# Tuning a nanobody against a SnoaL-like protein

The target is a SnoaL-like domain-containing protein from Myxococcota, possibly one domain of a longer chain. Its binding site is mostly helical, with contributions from the N-terminal tail, nearby loops and a strand.

Target sequence: MTTDPKSIALAYIDACGRKDLDAVAPLLAQDMRFVGPGNTLTGSKPYLAVLRRLGPVWERSDVKKVFTDGADVCVIYDFVTPTAGSVPIVEWLRVAGGRIVSVTLFFDRVAFKPASDELARRAGS

The starting binder is a 112-residue nanobody (VHH): EVQLVESGGGLVQAGGSLRLSCVASGITDITGGRAWYRQPPGNERDWVATIVNDYTSYADSVKGRFTVSRDNAKNTLYLQMNSLEPEDTATYYCWDYDNRIWGQGTLVTVSS

This is the structural model for those sequences.
């Protein structure tokens, strides 16, 4: 018995916005795929590492709209940062077997640049 | 029409226990994800606990003291609150992720 895709996706966005990776991990399929601007990852473990690194710039996520089509969930939210302000994100999730099997992000990289620069400084690039 | 109704709040002494209930109506998918939030007086609404699939998660401030559970046959979400502290004083709200709706809330007051 599994929770529907919309609930899975929204619980995931909520947990990410709280930076609660222990709550995120059970919602992800081990072999999930992530696709974002300039980045592609396979596996929940490397994806969780990326989410952990986002912590310093991740104040909260403010959900604006949700669309669903079967296993597909599209969440439009504002990613709120101290360095780049509020950056609109479109996040397309696919859910199977009660777990997220793919995440695709769409956002304006120019608007996000102050936050991405901060993350680069922290990584010692 | 989808509705969530919380109950079970009240006045309790520190160290005591309460069990909150949230009865859902108009929801056809009774396995949808649910959560408890609380709003302390004069403060923003804070997350307390979530139940999705068989997984539960809790805010650090309530871990070990609060337990979220559900009875799908009754379409009811529960929050068992033990070892209550004055800092737990708040209006407690039920949240349904699918419909993105709140209940009306139930007030819990913990006296020292």
């Amino acid at each position: 018995m599994t929770t529907d895709p919309k609930s899975i996706a929204l619980a995931y966005i909520d947990a990410c916005g709280r930076k609660d990776l222990d709550a995120v991990a059970p919602l992800l399929a081990q072999d999930m795929r992530f696709v974002g601007p300039g980045n592609t990852l396979t596996g929940s473990k490397p994806y969780l590492a990326v989410l952990r690194r986002l912590g310093p710039v991740w104040e909260r996520s403010d959900v604006k709209k949700v669309f669903t089509d079967g296993a597909d969930v599209c969440v439009i939210y504002d990613f709120v940062t101290p360095t780049a302000g509020s950056v609109p994100i479109v996040e397309w999730l696919r859910v199977a077997g009660g777990r997220i099997v793919s995440v695709t992000l769409f956002f304006d990289r120019v608007a996000f640049k102050p936050a991405s620069d901060e993350l680069a400084r922290r990584a010692g690039s | 029409e989808v509705q969530l109704v919380e109950s079970g709040g009240g006045l309790v002494q520190a160290g005591g226990s309460l069990r909150l209930s949230c009865v859902a109506s108009g929801i056809t998918d009774i396995t949808g994800g649910r959560a408890w939030y609380r709003q302390p007086p004069g403060n923003e609404r804070d997350w307390v606990a979530t139940i999705v699939n068989d997984y539960t998660s809790y805010a650090d401030s309530v871990k070990g003291r609060f337990t979220v559970s559900r009875d799908n046959a009754k379409n009811t979400l529960y929050l068992q609150m033990n070892s209550l502290e004055p800092e737990d004083t708040a209006t407690y709200y039920c949240w349904d992720y699918d419909n993105r709706i709140w209940g009306q809330g139930t007030l819990v007051t913990v006296s020292s």

Numbering runs sequentially along each chain rather than following an antibody scheme. All structures and binding outcomes here are computer predictions, not measurements. Each step makes substitutions in the parent, meaning the best binder so far.

## Step 1: Gly32Leu

Gly32 in CDR1 only grazes the target's Thr3, Asp4 and Ser7. The Gly32Leu variant shows greatly reduced predicted binding. It has no reliable bound pose, perhaps because leucine needs more room than the start of the target's first helix leaves. The starting design remains the parent.

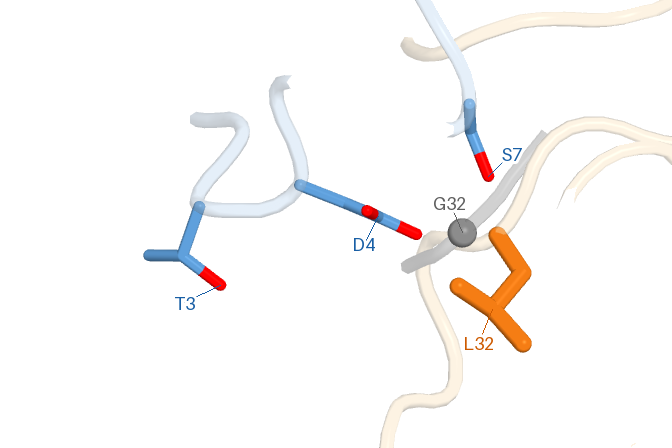
Gly32Leu beside target Thr3, Asp4 and Ser7, with the old residue in gray, the new one in orange and the target's residues in blue. These views use one predicted model apiece and draw its polar contacts as dashes; a bond that most other predictions lack is treated as absent in the text.

## Step 2: Thr31Asp, Tyr55Gln, Asp98Gly

Thr31 in CDR1 rests against target Met1 and makes a backbone hydrogen bond to Thr3. Tyr55 in CDR2 lies on target Pro26 and hydrogen-bonds to the Asp22 backbone. Asp98 in CDR3 hydrogen-bonds to target Ser7 and, through its backbone, Lys6, but sits near the negatively charged Asp4.

This variant's predicted grip is tighter than before, and it becomes the parent. Asp31 now meets target Thr2, Gln55 keeps only the Pro26 contact, and the new glycine retains the backbone bond to Lys6. The binder's Val52 loses contact with target Thr3. Relief of repulsion from Asp4 may outweigh the lost hydrogen bonds, though no single substitution can be credited.

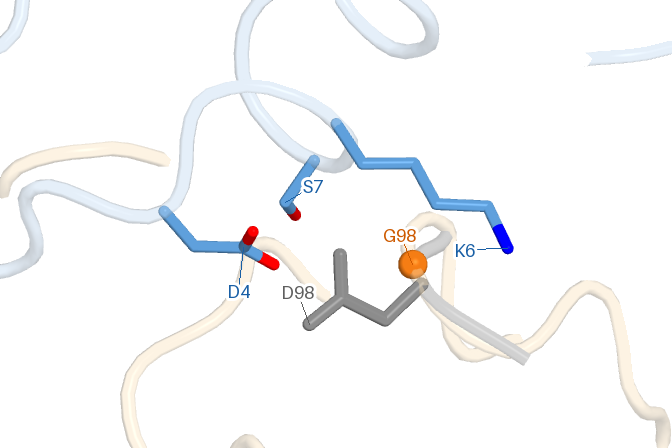
Asp98Gly with target Asp4, Lys6 and Ser7.

## Step 3: Val52Gly

Val52 in CDR2 nestles against target Ala11 and Leu27. Relative to the parent, Val52Gly is predicted to make a much poorer binder. No dependable pose emerges, probably because glycine leaves this small hydrophobic patch uncovered.

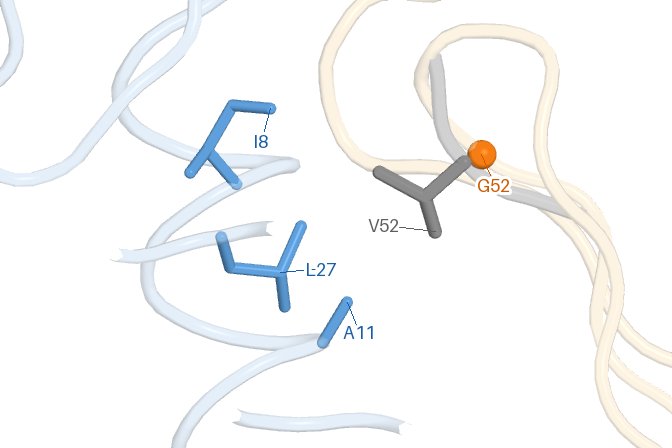
Val52Gly overlaid on the parent's pose, with target Ile8, Ala11 and Leu27.

## Step 4: Asp29Asn, Gly33Gln, Tyr97Trp

In CDR1, Asp29 lies near the like-charged target Asp4, and the Gly33 backbone hydrogen-bonds to target Ser7. Tyr97 in CDR3 covers target Leu10, Ala11 and Asp14, hydrogen-bonding to the last.

With these substitutions in place, predicted binding falls sharply. The binder cannot be placed with confidence. Glutamine and tryptophan both add bulk facing the helix, so crowding is plausible, but their effects cannot be separated.

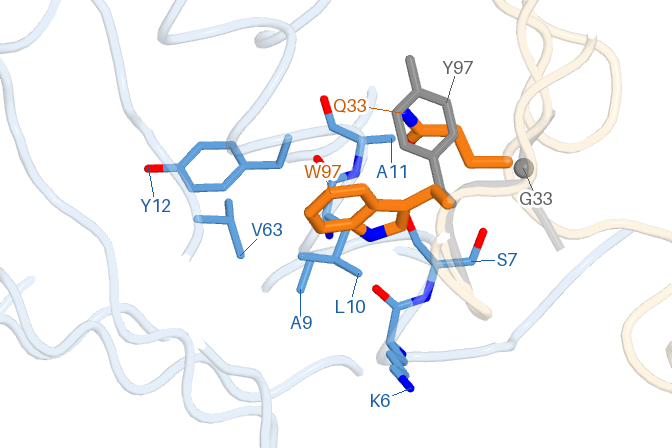
Tyr97Trp and Gly33Gln overlaid on the parent's pose, near target Ser7, Leu10 and Ala11.

## Step 5: Gly33Ser, Thr50Ile, Tyr97Val

Gly33 bonds to target Ser7, Thr50 in CDR2 brushes target Arg18, and Tyr97 spans target Leu10, Ala11 and Asp14. This variant is expected to bind far less avidly than the parent. Its pose is uncertain. Valine lacks tyrosine's reach and hydroxyl, although the other substitutions may contribute.

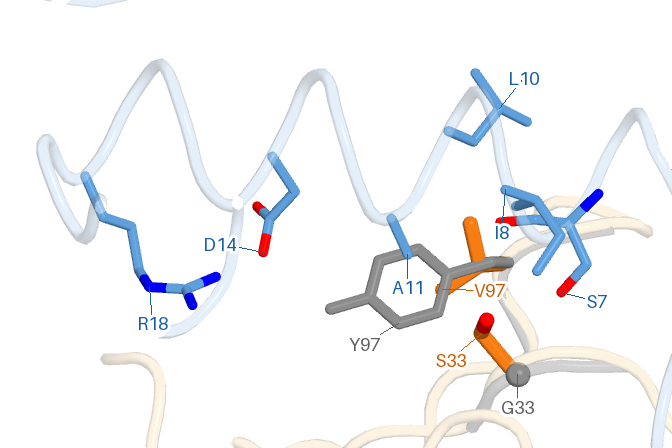
Tyr97Val and Gly33Ser overlaid on the parent's pose, near target Ser7, Leu10, Ala11 and Asp14.

## Step 6: Arg100Leu

Arg100 in CDR3 leans on target Leu10 and Val63. The Arg100Leu variant shows greatly reduced binding in the prediction, with no convincing pose. Although both target residues are hydrophobic, leucine is apparently no substitute for arginine's long chain and polar tip.

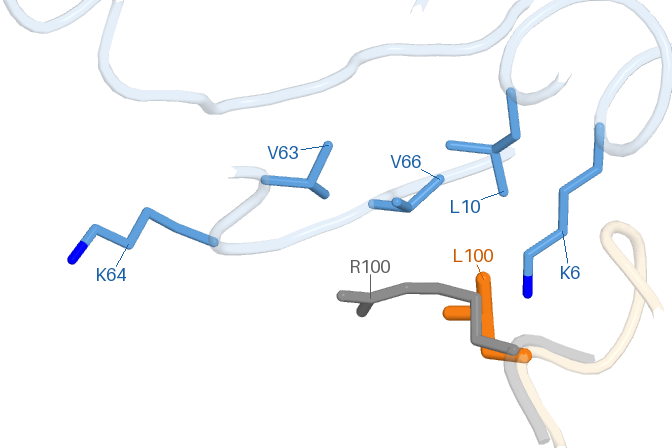
Arg100Leu with target Lys6, Leu10 and Val63.

## Step 7: Asn53Tyr, Ser57Ala, Gly98Val

In CDR2, Asn53 hydrogen-bonds to the backbone of the target's Gly98, while Ser57 skims target Arg18, Asp20 and Ala23. The binder's own Gly98 makes a backbone bond to target Lys6.

The variant's modelled grip is much looser than before, and no clear pose results. Tyrosine may disrupt asparagine's hydrogen bond, or branched valine may distort CDR3.

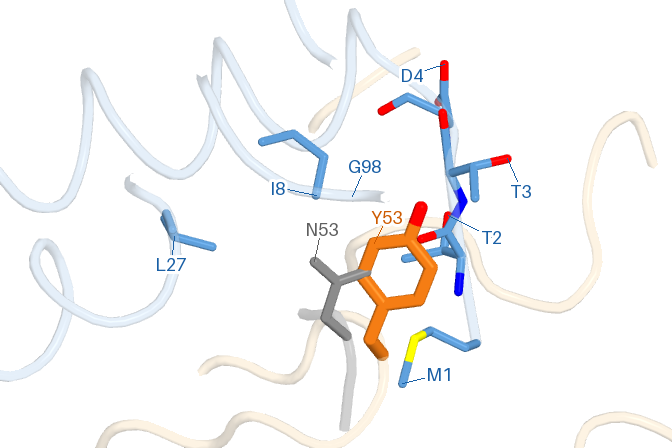
Asn53Tyr overlaid on the parent's pose, near the target's Thr3, Leu27 and Gly98.

## Step 8: Gly98Arg

Here the binder's Gly98, backbone-bonded to target Lys6, changes alone. Relative to the parent, Gly98Arg makes a far poorer predicted binder, without a trustworthy pose. Arginine could in principle pair with target Asp4, but its bulk, or its charge near Lys6, probably costs more.

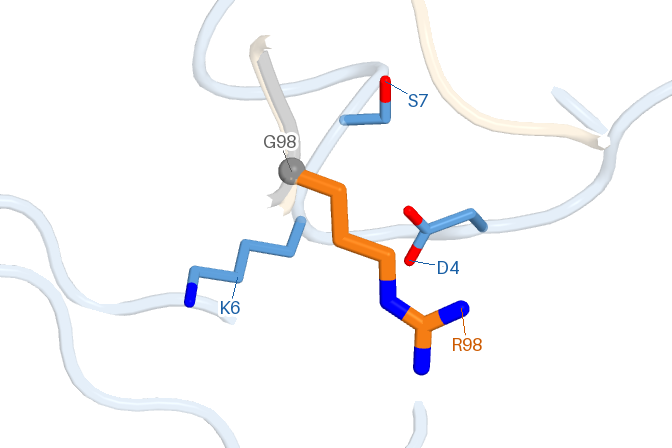
Gly98Arg overlaid on the parent's pose, with target Asp4, Lys6 and Ser7.

## Step 9: Gln55Lys

Gln55 in CDR2 rests on target Pro26. With Gln55Lys in place, predicted binding rises, and this variant becomes the parent.

Lysine keeps the Pro26 contact, while the binder's Asp29 gains a hydrogen bond to the target's Asp4 backbone. A positive charge may suit the acidic stretch around target Asp20 and Asp22, but no salt bridge appears, and the local contacts do not explain the gain.

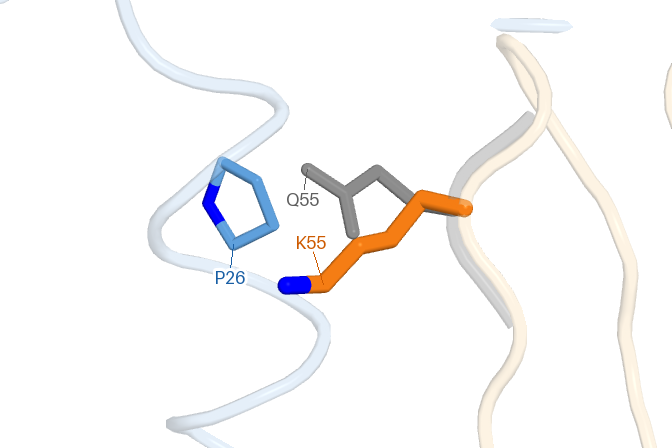
Gln55Lys with target Pro26.

## Step 10: Gly32Lys, Thr50Val, Asp54Trp

Gly32 lightly touches target Thr3 and Ser7, Thr50 grazes target Arg18, and Asp54 in CDR2 has no consistent partner. This binder is expected to bind much less avidly than the parent. It finds no settled pose. As with leucine in step 1, a large residue at position 32 may not fit, though lysine is not tested alone.

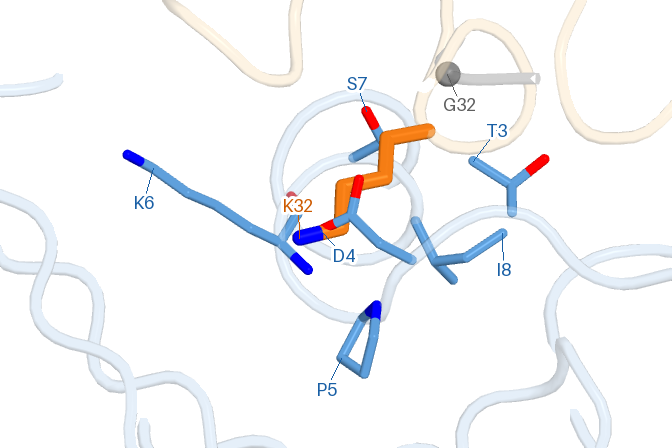
Gly32Lys overlaid on the parent's pose, near target Thr3, Asp4 and Ser7.

## Step 11: Tyr97Lys

Tyr97 lies across target Leu10 and Ala11 and hydrogen-bonds to Asp14. The Tyr97Lys variant shows sharply reduced predicted binding and cannot be positioned reliably. A possible salt bridge to Asp14 seems unable to replace a broad ring lying against the helix.

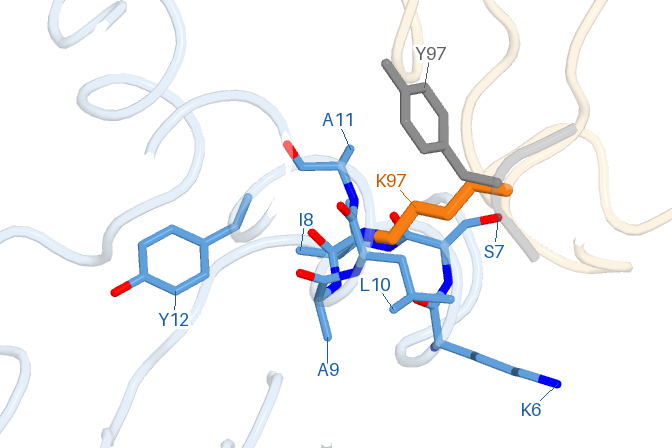
Tyr97Lys overlaid on the parent's pose, near target Ser7, Leu10 and Ala11.

## Step 12: Asp54Phe

Asp54 makes no lasting contact with the target. The Asp54Phe variant's computed grip is looser than before. Phenylalanine reaches target Met1, but the binder's Asp29 loses its bond to the target's Asp4 backbone. Touching a probably mobile chain end may be poor compensation, so an added contact need not be a gain.

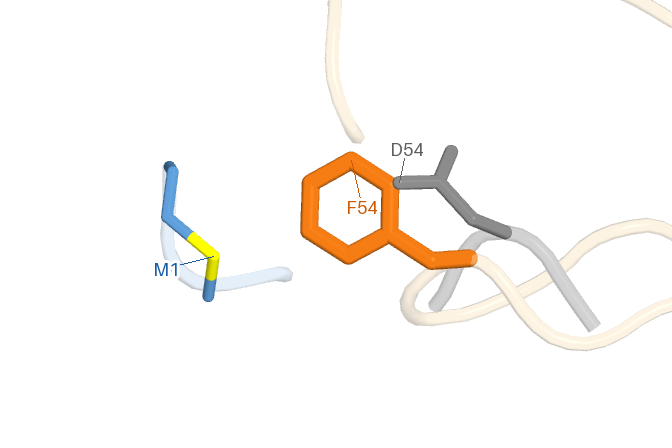
Asp54Phe with target Met1.

## Step 13: Val52Thr, Tyr97Phe, Gly98His

Val52 contacts target Ala11 and Leu27, Tyr97 covers the helix and bonds to target Asp14, and the binder's Gly98 bonds to target Lys6. Together, the substitutions make a much poorer predicted binder than the parent.

The pose is unresolved, and each change is suspect. Threonine brings polarity to a hydrophobic patch, phenylalanine lacks the hydrogen-bonding hydroxyl, and histidine adds bulk.

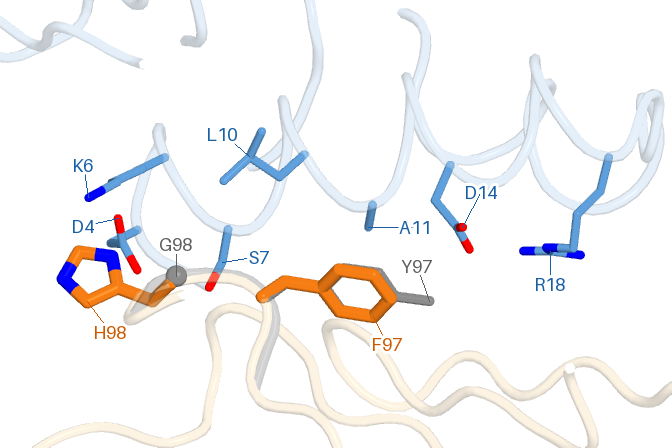
Tyr97Phe and Gly98His overlaid on the parent's pose, near target Lys6, Leu10 and Asp14.

## Step 14: Asp29Ser, Asp31Leu, Arg100Leu

In this parent, Asp29 touches target Asp4 and bonds to its backbone, Asp31 makes a backbone bond to target Thr3, and Arg100 rests on target Leu10. With all three replaced, predicted binding falls steeply, leaving no credible pose. Arg100Leu was damaging alone in step 6 and could suffice here, so little is learned about the CDR1 changes.

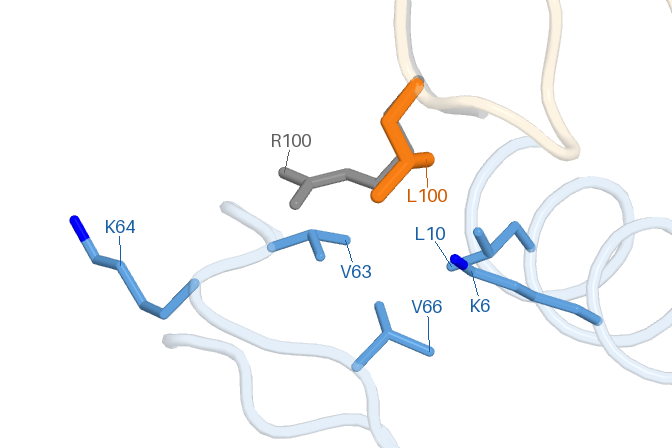
Arg100Leu overlaid on the parent's pose, near target Leu10 and Val63.

## Step 15: Val52Met

Val52 sits against target Ala11 and Leu27. The binder with Val52Met is predicted to bind far less avidly than the parent. No well-defined complex emerges, even though methionine is hydrophobic. Since glycine also fares badly, this spot seems to need valine's compact, branched shape.

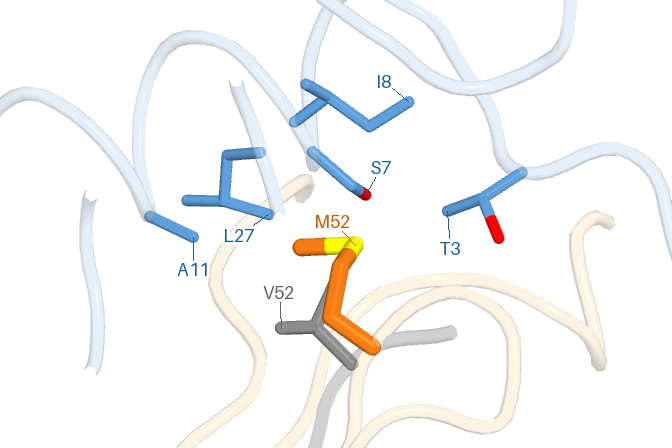
Val52Met with target Ile8, Ala11 and Leu27.

## Step 16: Arg100Asn

Arg100 lies against target Leu10. The Arg100Asn variant shows reduced predicted binding.

Asparagine still touches Leu10, and the binder's Trp95 and Tyr97 gain contacts with target Asp14 and Ser7, respectively. However, Asp29 loses both its packing and its hydrogen bond with target Asp4, suggesting that the binder shifts. The loss is milder than with leucine, so polarity may matter at position 100 as well as length.

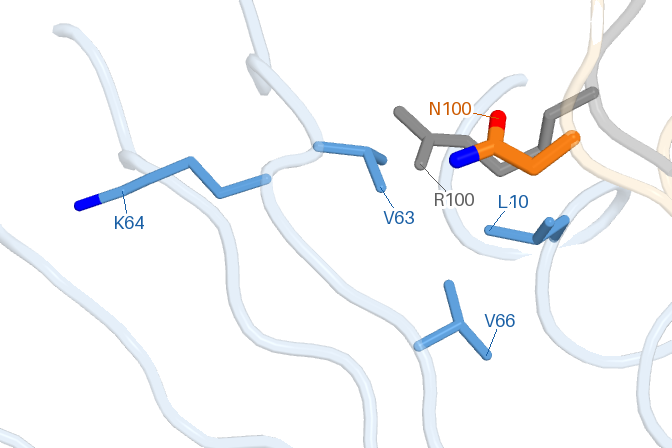
Arg100Asn with target Leu10, Val63, Lys64 and Val66.

## Step 17: Asp29Glu, Gly33Ser, Tyr97Ile

Asp29 bonds to the target's Asp4 backbone, Gly33 to target Ser7, and Tyr97 to target Asp14 while covering Leu10 and Ala11. This variant's predicted grip is far looser than before, with no reliable pose. Losing the tyrosine is a likely cause, as every variant lacking it fares badly, but it is not isolated here.

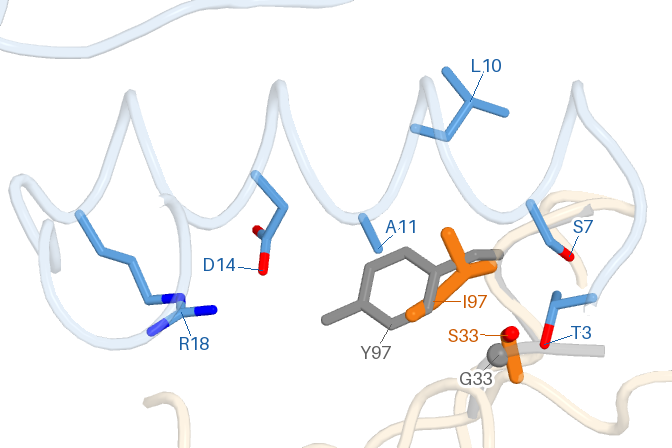
Tyr97Ile and Gly33Ser overlaid on the parent's pose, near target Ser7, Leu10, Ala11 and Asp14.

## Step 18: Gly33Ala

Gly33 holds target Ser7 through a backbone hydrogen bond. Relative to the parent, Gly33Ala makes a better predicted binder and is carried forward.

Alanine keeps the bond and also presses against Ser7, so its methyl group probably fills a small gap. The earlier glutamine and serine variants all lacked Tyr97 too, which is why they could not show that this position requires glycine.

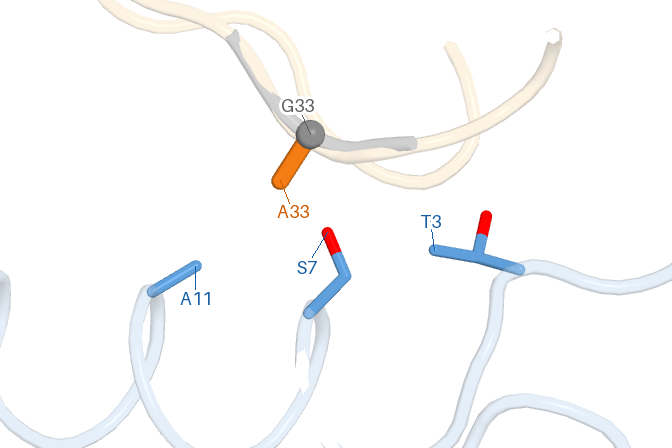
Gly33Ala with target Thr3, Ser7 and Ala11.

## Step 19: Asp31Thr, Ala33Pro, Gly98Arg

The binder's Asp31, Ala33 and Gly98 make backbone hydrogen bonds to target Thr3, Ser7 and Lys6, respectively. With these substitutions in place, computed binding falls a long way, and the pose becomes uncertain. Gly98Arg was already harmful alone, and proline, which lacks a backbone amide hydrogen, may also disturb the bond to Ser7.

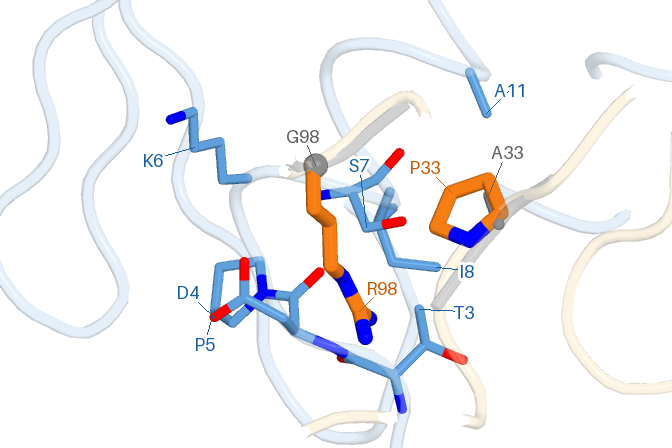
Gly98Arg and Ala33Pro overlaid on the parent's pose, near target Asp4, Lys6 and Ser7.

## What this target wants from a binder

The best design comes from step 18 and differs from the start by Thr31Asp, Gly33Ala, Tyr55Lys and Asp98Gly. Its predicted binding is far better than the starting design's, and its interface is modelled with confidence.

Final sequence: EVQLVESGGGLVQAGGSLRLSCVASGITDIDGARAWYRQPPGNERDWVATIVNDKTSYADSVKGRFTVSRDNAKNTLYLQMNSLEPEDTATYYCWDYGNRIWGQGTLVTVSS

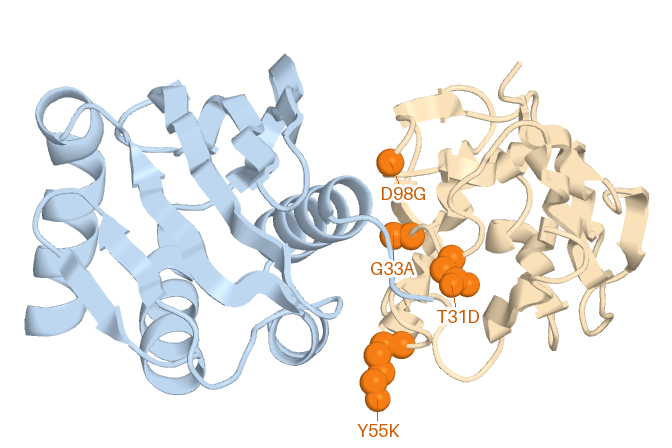
The whole final complex, with the target in pale blue, the binder in pale orange and side chains that differ from the start as orange spheres.

The predictions favor a close fit along the target's first helix. On the binder, that means tyrosine at 97 to cover target Leu10 and Ala11 and bond to Asp14, valine at 52 against target Ala11 and Leu27, and arginine at 100 across target Leu10 and Val63. Around these, Asn53 bonds to the target's Thr3 and Gly98, and framework Trp47 meets target Arg18.

Near the start of the helix, the predictions favor small binder residues: glycine at 32 and 98, and alanine at 33. Hydrogen bonds involving backbone atoms hold this region, including those from Asp29 and Asp31 to target Asp4 and Thr3. At the edge, lysine is preferred to glutamine at 55.

The changes they disfavor are bulk at 32 or 98, shrinking or lengthening Val52, replacing Tyr97, shortening Arg100, and placing an aromatic residue at 54.